# Nanobody substitutions at the surface of an XRE family regulator

The target is an XRE family transcriptional regulator from Coriobacteriales.

Target sequence: MLQLKRLRKERGMTAREMAAKLGMKADTYGKWEYGVNGMSIENVCAVADVLDVTLDELVGRPVSVSALAERKTYLTNLYERCEDGRRDTLIKTAESFAELDSLRQKGAR

Starting nanobody, numbered sequentially along its chain: EVQLVESGGGVVQPGGSLRLSCAASGFAISYFAMYWYRQAAGIERELIATIFRSGRPVYVDSVKGRFTISRDNSENTMYLQMNSLRAEDTGLYYCARTNPDRPGSIYWGQGTLVTVSS

Predicted complex (target, then binder):
Amino acid sequence: MLQLKRLRKERGMTAREMAAKLGMKADTYGKWEYGVNGMSIENVCAVADVLDVTLDELVGRPVSVSALAERKTYLTNLYERCEDGRRDTLIKTAESFAELDSLRQKGAR
Amino acid sequence: EVQLVESGGGVVQPGGSLRLSCAASGFAISYFAMYWYRQAAGIERELIATIFRSGRPVYVDSVKGRFTISRDNSENTMYLQMNSLRAEDTGLYYCARTNPDRPGSIYWGQGTLVTVSS
């Protein structure tokens, strides 16, 4: 269900700090963490903004995975395993390939 | 590189107004919740306002009705309009953004000094 308490604690935030960033009373925010009150879509988005997470992460829903999404995830994992210098090289290489393919499309007009 | 640069601080009489700016670089401000904090001498920094990615603002009680947070996405700049200033508003004002790569850490600007005195 909602991952509010875990995500807040991982960021070193107290419930009072969380409530302050959301512009609400700490007691009201606490009821959200305990699952006592429902949250509007607007409030769910505000919480995701404060925690700096996706809505899927916030609700604890597994990301739907397509073949394309799996390949993107794999590429991201490879990038994360690289040192900063190699990460820069990966980005520049990908930019070069993308530019080359854009030129081919224009030339094939 | 993420950078936040505050400006617009100064000396003002009680009841006066100031407008602070936070010029951001290295990211688009529309993609993050942004914050204003302030710090009086000998006290921890305190949050005073949030602007969500939607552009909706919220404020702590001590500044509600007097301060307005806003942003201009085309200038990549956030603002704090401060009206009806009081002596207790004196302090160093910071803009801030979370760091998603290191959860719990904050990108801070250098701060801009606001002095409210007779």
């Amino acid at each position: 269900m909602l991952q509010l308490k875990r995500l807040r604690k991982e960021r070193g935030m107290t419930a009072r700090e969380m409530a302050a960033k959301l512009g609400m009373k700490a007691d009201t925010y606490g009821k959200w963490e305990y699952g006592v009150n429902g949250m509007s879509i607007e409030n769910v988005c505000a919480v995701a903004d404060v925690l700096d997470v996706t809505l899927d992460e916030l609700v604890g829903r597994p990301v739907s995975v397509s073949a394309l999404a799996e390949r993107k995830t794999y590429l991201t994992n490879l990038y994360e395993r690289c040192e900063d210098g190699r990460r820069d090289t990966l980005i520049k290489t990908a930019e070069s390939f993308a530019e080359l393919d854009s030129l081919r499309q224009k030339g094939a007009r | 590189e993420v950078q936040l640069v505050e400006s617009g601080g100064g000396v003002v009489q009680p009841g006066g107004s100031l407008r602070l700016s936070c010029a951001a670089s290295g990211f688009a401000i529309s993609y993050f919740a942004m914050y204003w904090y302030r710090q009086a001498a000998g006290i921890e920094r305190e949050l005073i306002a949030t602007i969500f990615r939607s552009g909706r603002p919220v404020y702590v009680d001590s500044v509600k009705g007097r301060f307005t947070i806003s942003r201009d996405n085309s200038e990549n700049t956030m603002y704090l309009q401060m009206n009806s200033l009081r002596a207790e508003d004196t302090g160093l004002y910071y803009c801030a953004r979370t760091n998603p790569d290191r959860p719990g850490s904050i990108y801070w600007g250098q701060g801009t000094l606001v002095t409210v005195s007779s």

All structures and binding effects described here come from computation, and none has been measured.

## The contacts with target D49, K21 and L22

What happens if the binder changes from R to I at position 53? This CDR2 arginine lies against target D49, forms a salt bridge with it and also hydrogen bonds to it through the backbone. The substitution is predicted to impair binding severely. The candidate has no reliable placement on the target, but a likely cost is the loss of a positive partner for the aspartate.

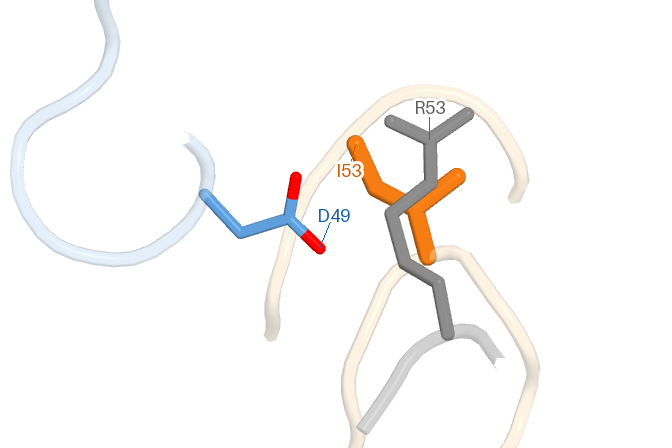
R to I at position 53 beside target D49, with the old side chain in gray, the new one in orange and the target in blue. Only one of the repeated predictions is pictured each time, with dashes for its possible hydrogen bonds; only those that persist from model to model count as bonds in the text.

How about Y to T at position 35, where the CDR1 tyrosine rests against target K21? This candidate comes out far behind the starting design in the prediction, and its binding geometry is uncertain. Threonine keeps a hydroxyl, but probably cannot replace the broad ring as a surface for lysine's long hydrocarbon stem.

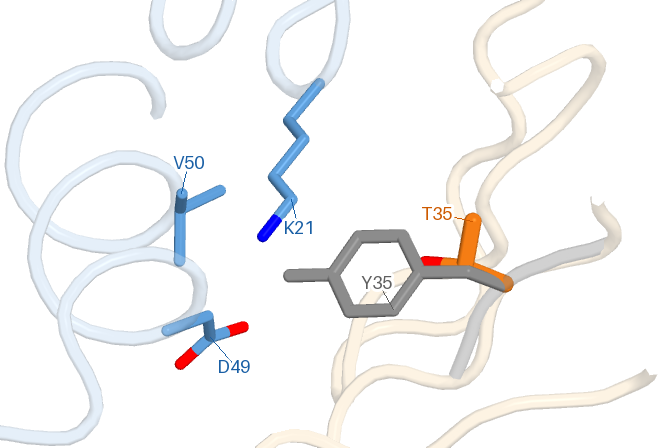
Y to T at position 35, with the variant superimposed on the earlier pose near target K21, D49 and V50.

Binder V58, in CDR2, sits against target L22 and G23, so what does V to N at position 58 do? It is expected to hurt badly, and the starting design remains the current lead. No dependable pose emerges, though a polar amide plausibly suits this leucine and glycine patch less well than valine's methyl groups do.

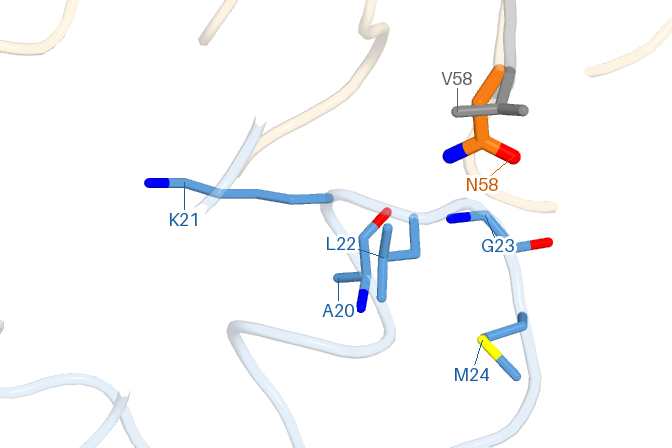
V to N at position 58, with the variant superimposed on the earlier pose beside target residues A20 through M24.

## CDR3 and the surface around target R11, D49 and D52

What follows from P to D at position 103, a CDR3 proline that leans on target R11? Predicted binding is essentially unchanged, and the substitution is not kept. The aspartate only grazes target E10 and R11. Binder R102 now hydrogen bonds to the backbone of target D52 and lies against R11, bringing like charges together, while binder T98 loses its hydrogen bond to D52. These gains and losses may cancel.

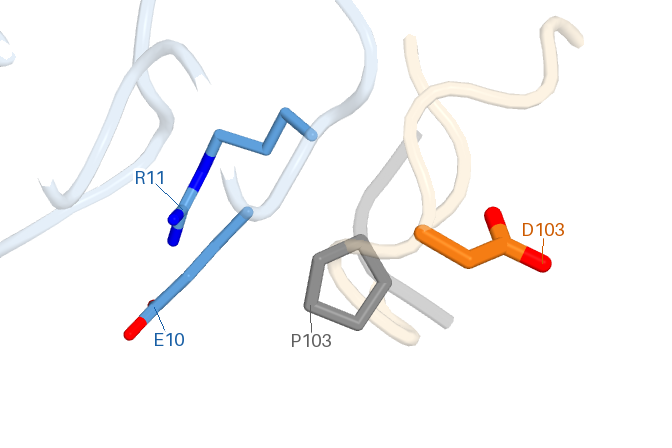
P to D at position 103, shown with target E10 and R11.

How does R to N at position 53 fare, putting an amide where arginine pairs with target D49? It comes out behind in the prediction, with no trustworthy pose. The penalty is smaller than with isoleucine, which suggests that a polar group is easier to accommodate here, although neither replacement has arginine's reach or charge.

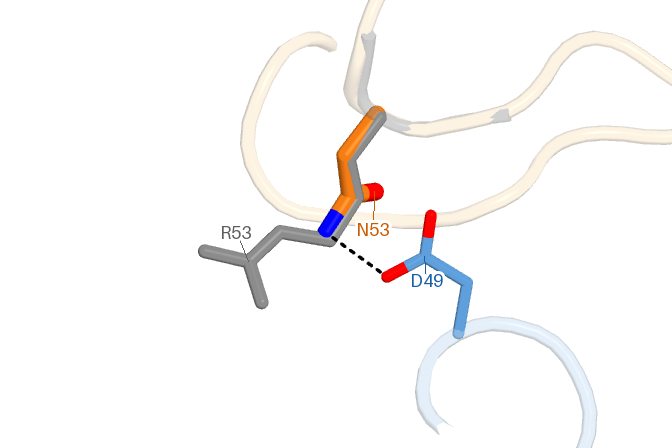
R to N at position 53, shown with target D49.

What if CDR3 takes both T to N at position 98 and I to L at position 106? The threonine hydrogen bonds to target D52, and the isoleucine just brushes target K21. The pair is predicted to improve binding, and this candidate becomes the current lead. N98 hydrogen bonds to the backbone of target D49 and V50 while resting against D52, and L106 remains at the fringe of K21. An amide is well suited to binding exposed backbone near a helix end, which may explain the gain, but the two substitutions are not tested separately.

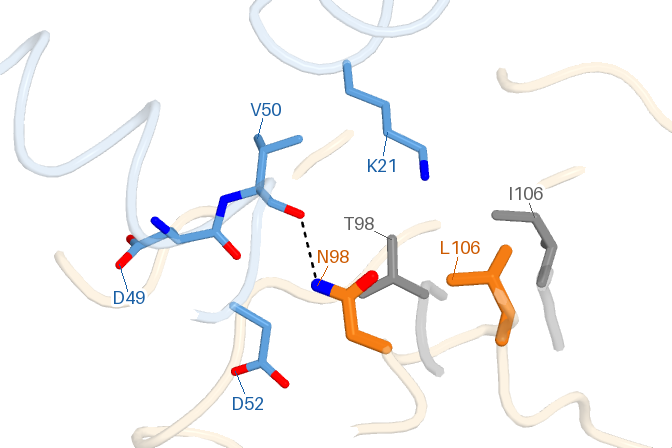
T to N at position 98 and I to L at position 106, with target K21, D49, V50 and D52.

Binder D101 makes only glancing contact with target Y79 and R87, so what comes of D to S at position 101? The prediction is about level with the current lead, which keeps its aspartate. Serine finds no lasting partner, suggesting that this CDR3 side chain contributes little to the interface.

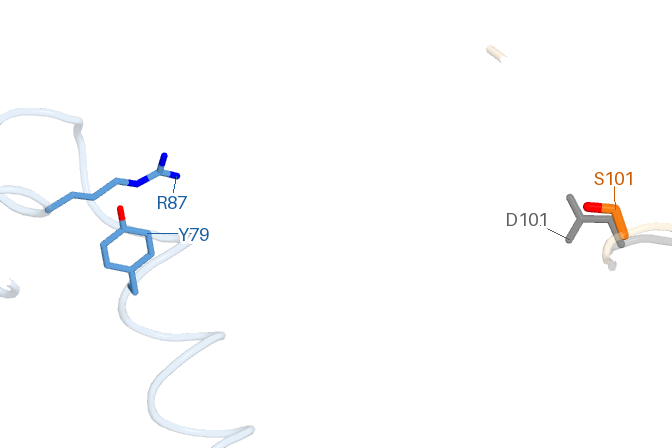
D to S at position 101, shown with target Y79 and R87.

And P to R at position 100, next door, where proline scarcely reaches target D52? This substitution is predicted to stabilize the complex and is carried forward. The arginine lies against D52 and forms a salt bridge with it. A long, positive side chain probably makes use of a carboxylate that proline cannot engage.

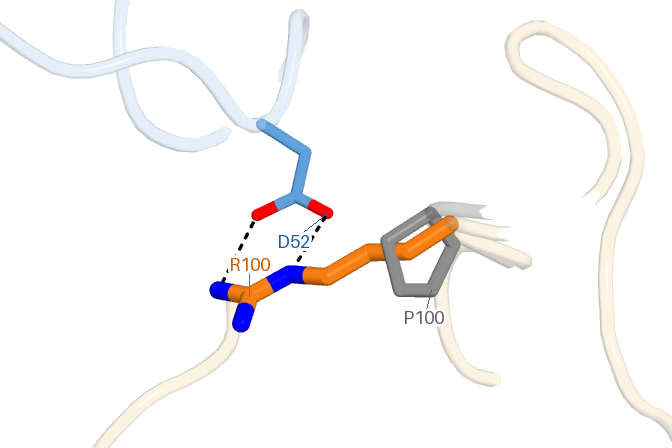
P to R at position 100, shown with target D52.

## The aromatic residues of CDR1 and CDR2

What is the effect of F to Y at position 52 together with S to T at position 54? In CDR2, the phenylalanine covers target L22 and A46, while the serine skims target D49. The candidate falls far behind the current lead in the prediction. Y52 retains the ring's contacts, adds D49 and hydrogen bonds to the backbone of target K21, and T54 still only skims D49. These contacts do not explain the loss. Burying a hydroxyl may be costly, but either substitution could be responsible.

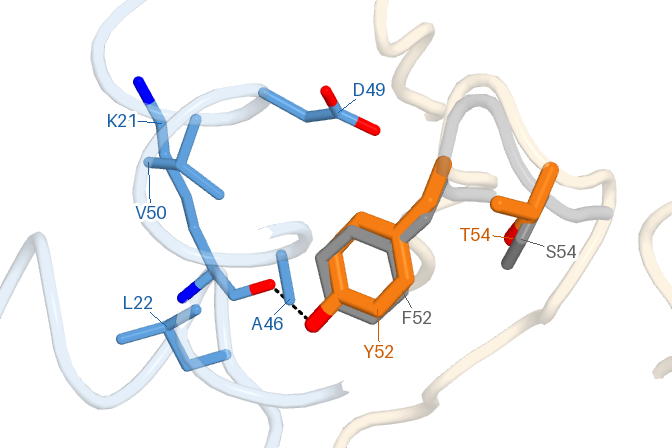
F to Y at position 52 and S to T at position 54, with target K21, L22, A46, D49 and V50.

What about V in place of the ring that meets target K21, that is, Y to V at position 35? It is expected to hurt and is set aside. Valine makes no persistent contact with the target, and binder N98 loses its hydrogen bond to the backbone of target D49. Taken with the threonine result, this suggests that a short side chain is insufficient here, whether polar or nonpolar.

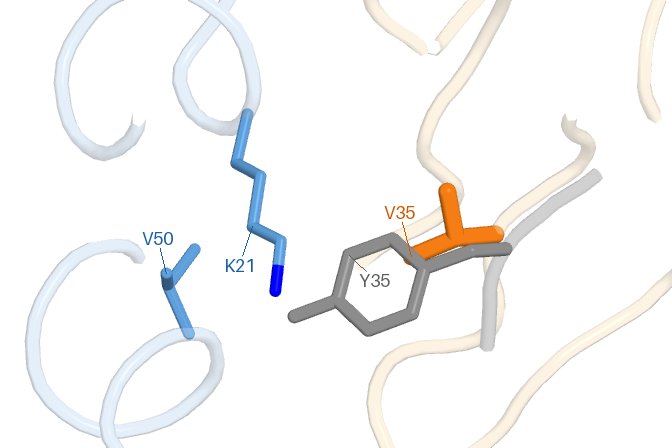
Y to V at position 35, shown with target K21 and V50.

How does the complex respond to F to L at position 52 combined with R to E at position 100? The phenylalanine contacts target L22 and A46, and the arginine pairs with target D52. The combination is predicted to destabilize the complex greatly. L52 touches only A46, and E100 places a negative charge near D52. Binder R56 also loses contact with target E42, and binder N98 loses its bond to the D49 backbone. Reduced nonpolar contact and charge repulsion could both contribute.

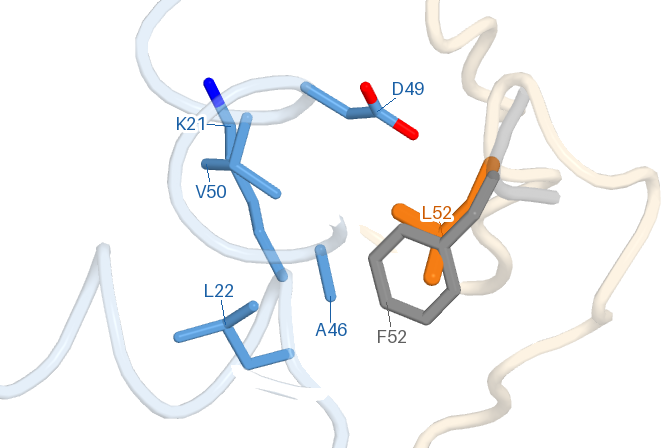
F to L at position 52, shown with target K21, L22, A46, D49 and V50.

Where do A to Y at position 33 and Y to M at position 35 leave the binder? Beforehand, these CDR1 residues lie against target D49 and K21, respectively. Together the substitutions are predicted to impair binding sharply. Y33 contacts target D49 and V50, M35 still meets K21, and binder R56 gains a hydrogen bond to target N43. However, binder N98 loses its hold on D49, V50 and D52. The larger residue at 33 may crowd it out, though the loss of the ring at 35 could matter too.

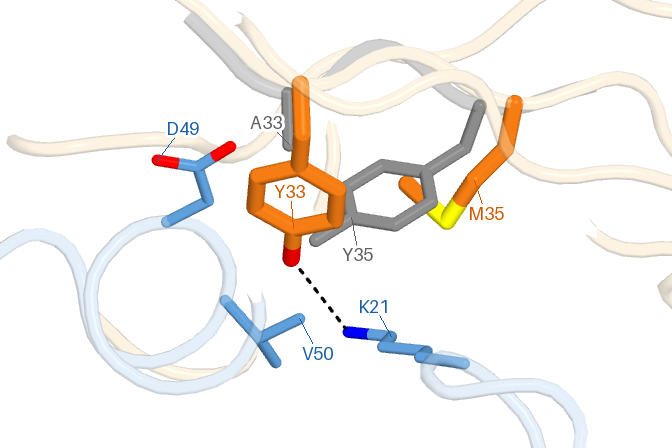
A to Y at position 33 and Y to M at position 35, with target K21, D49 and V50.

What should we expect from F to Y at position 32 alongside S to D at position 54? The CDR1 phenylalanine rests on target D52, and the serine lightly touches target D49. In the prediction, this candidate comes out far behind. Y32 keeps the D52 contact and reaches target E70, making a hydrogen bond, while D54 remains barely in touch with D49. The contacts alone offer no clear cause. One possibility is that a new carboxylate so near D49 is unfavorable, but neither substitution is isolated.

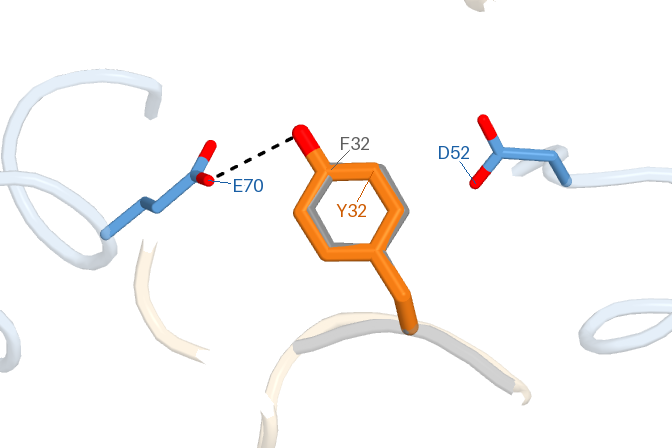
F to Y at position 32, with the old binder superimposed on the new pose near target D52 and E70.

Binder Y31, in CDR1, has no consistent contact with the target, so what does Y to D at position 31 do? It is expected to help, and it joins the current lead. The aspartate has no consistent contact either, so direct interactions do not account for the gain. An effect on loop shape or longer-range electrostatics is conceivable.

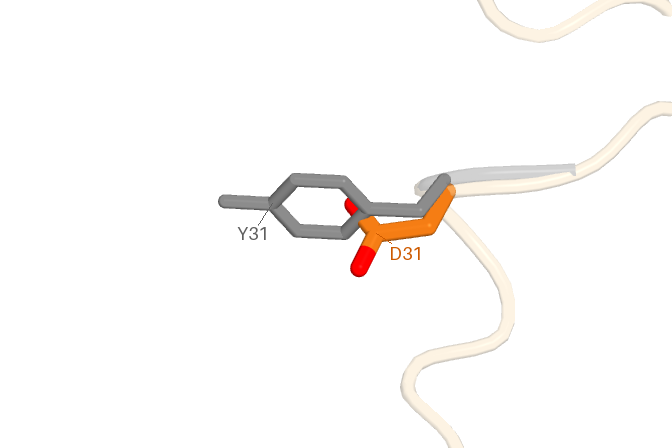
Y to D at position 31, with no target residue near enough to be drawn.

## The partners of target E42, D49 and D52

What happens with R to K at position 53 plus R to Y at position 56? In the current lead, R53 lies against target D49 and keeps its backbone hydrogen bond, though not the earlier salt bridge, while R56 contacts target E42 and forms a salt bridge there. A large destabilization of the complex is predicted. K53 preserves the D49 contacts, but Y56 has no stable partner. Losing the E42 pairing is a plausible cause, although lysine may carry a cost of its own.

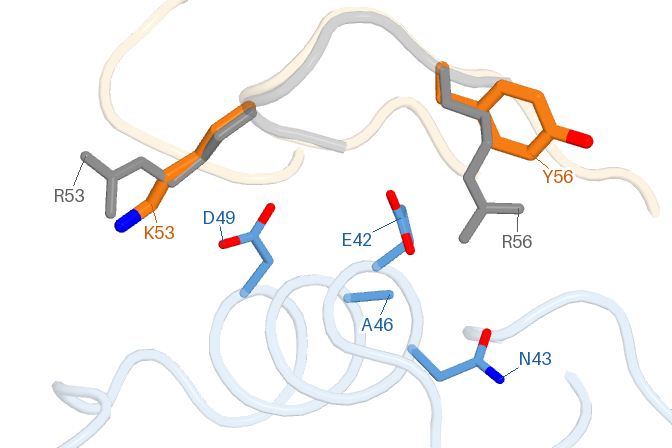
R to K at position 53 and R to Y at position 56, with target E42, N43, A46 and D49.

What does R to E at position 100 do alone, at the site of the salt bridge to target D52? It is predicted to impair binding. The glutamate sits close to D52, and the two acids presumably repel. The penalty is smaller than when leucine at 52 accompanies it, hinting that the leucine adds its own cost, although those candidates also differ at position 31.

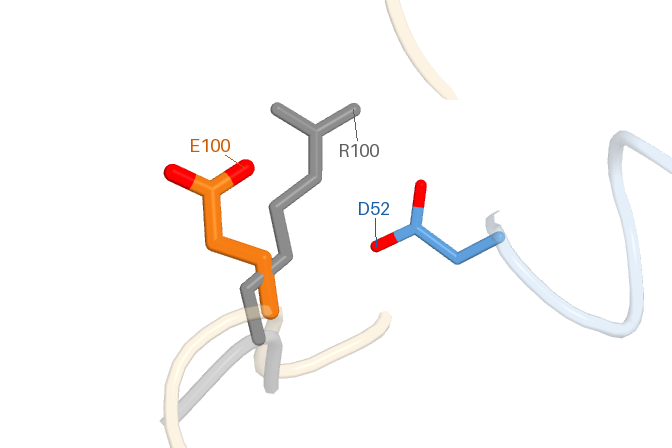
R to E at position 100, shown with target D52.

And if the same partner of target D52 changes from R to H at position 100? Predicted binding holds about steady, and arginine stays in the current lead. Histidine rests against D52 and hydrogen bonds to it. Across proline, glutamate, arginine and histidine, what seems to count is donating a hydrogen bond to this aspartate, with or without a salt bridge.

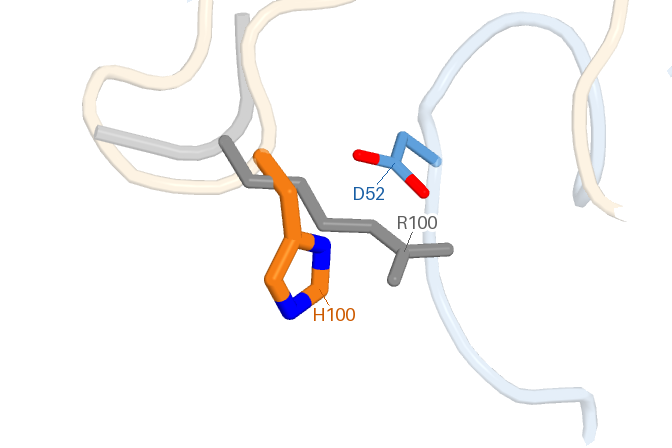
R to H at position 100, shown with target D52.

How do R to K at position 56 and N to L at position 98 fare together? The arginine pairs with target E42, while the asparagine bonds to the backbone of target D49 and V50 and touches D52. The pair is expected to hurt considerably and is not kept. The binder shifts on the target, with K56 maintaining the E42 salt bridge and binder R53 regaining one to D49. L98 still touches D52, but its side chain cannot make the backbone hydrogen bonds. Their loss is a reasonable explanation, though a contribution from lysine cannot be excluded.

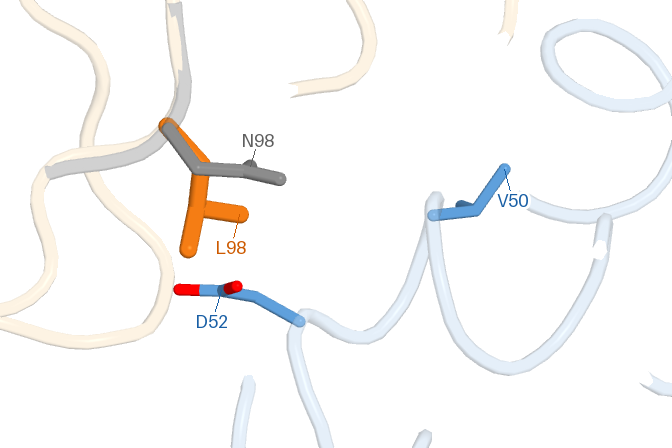
N to L at position 98, with the old binder superimposed on the new pose near target V50 and D52.

## The whole interface

The best candidate overall carries Y to D at position 31, T to N at position 98, P to R at position 100 and I to L at position 106. It comes out far ahead of the starting design in the prediction, and its interface is modelled with confidence.

Final nanobody sequence: EVQLVESGGGVVQPGGSLRLSCAASGFAISDFAMYWYRQAAGIERELIATIFRSGRPVYVDSVKGRFTISRDNSENTMYLQMNSLRAEDTGLYYCARNNRDRPGSLYWGQGTLVTVSS

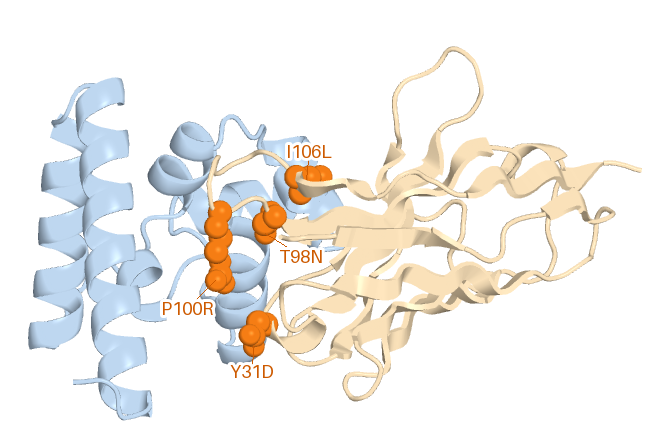
The whole final complex, with the target in pale blue, the binder in pale orange and the side chains that differ from the start as orange spheres.

What, then, does this target want from a binder? The predictions favor positive or hydrogen-bonding partners for its acidic residues: arginine at 53 for target D49, a basic side chain at 56 for target E42, and arginine or histidine at 100 for target D52. They also favor asparagine at 98, introduced with leucine at 106, where its amide can reach the backbone of target D49 and V50.

Around target A20 through G23 and A46, the favored candidates keep tyrosine at 35, phenylalanine at 52 and valine at 58. Binder L47 and T50 also contact this patch but are never varied. Binder F32 and the small A33 lie against target D52 and D49, and aspartate is preferred to tyrosine at 31 for reasons the contacts do not reveal.

The predictions argue against short side chains at 35, a polar amide at 58, neutral replacements at 53 and an acid at 100. Paired substitutions add more tentative warnings against bulk at 33, changes to the ring at 52, an acid at 54 and a nonpolar residue at 98. Several candidates gain a hydrogen bond or salt bridge and still come out far behind in the prediction, so each new contact has to be weighed against what the rest of the interface gives up.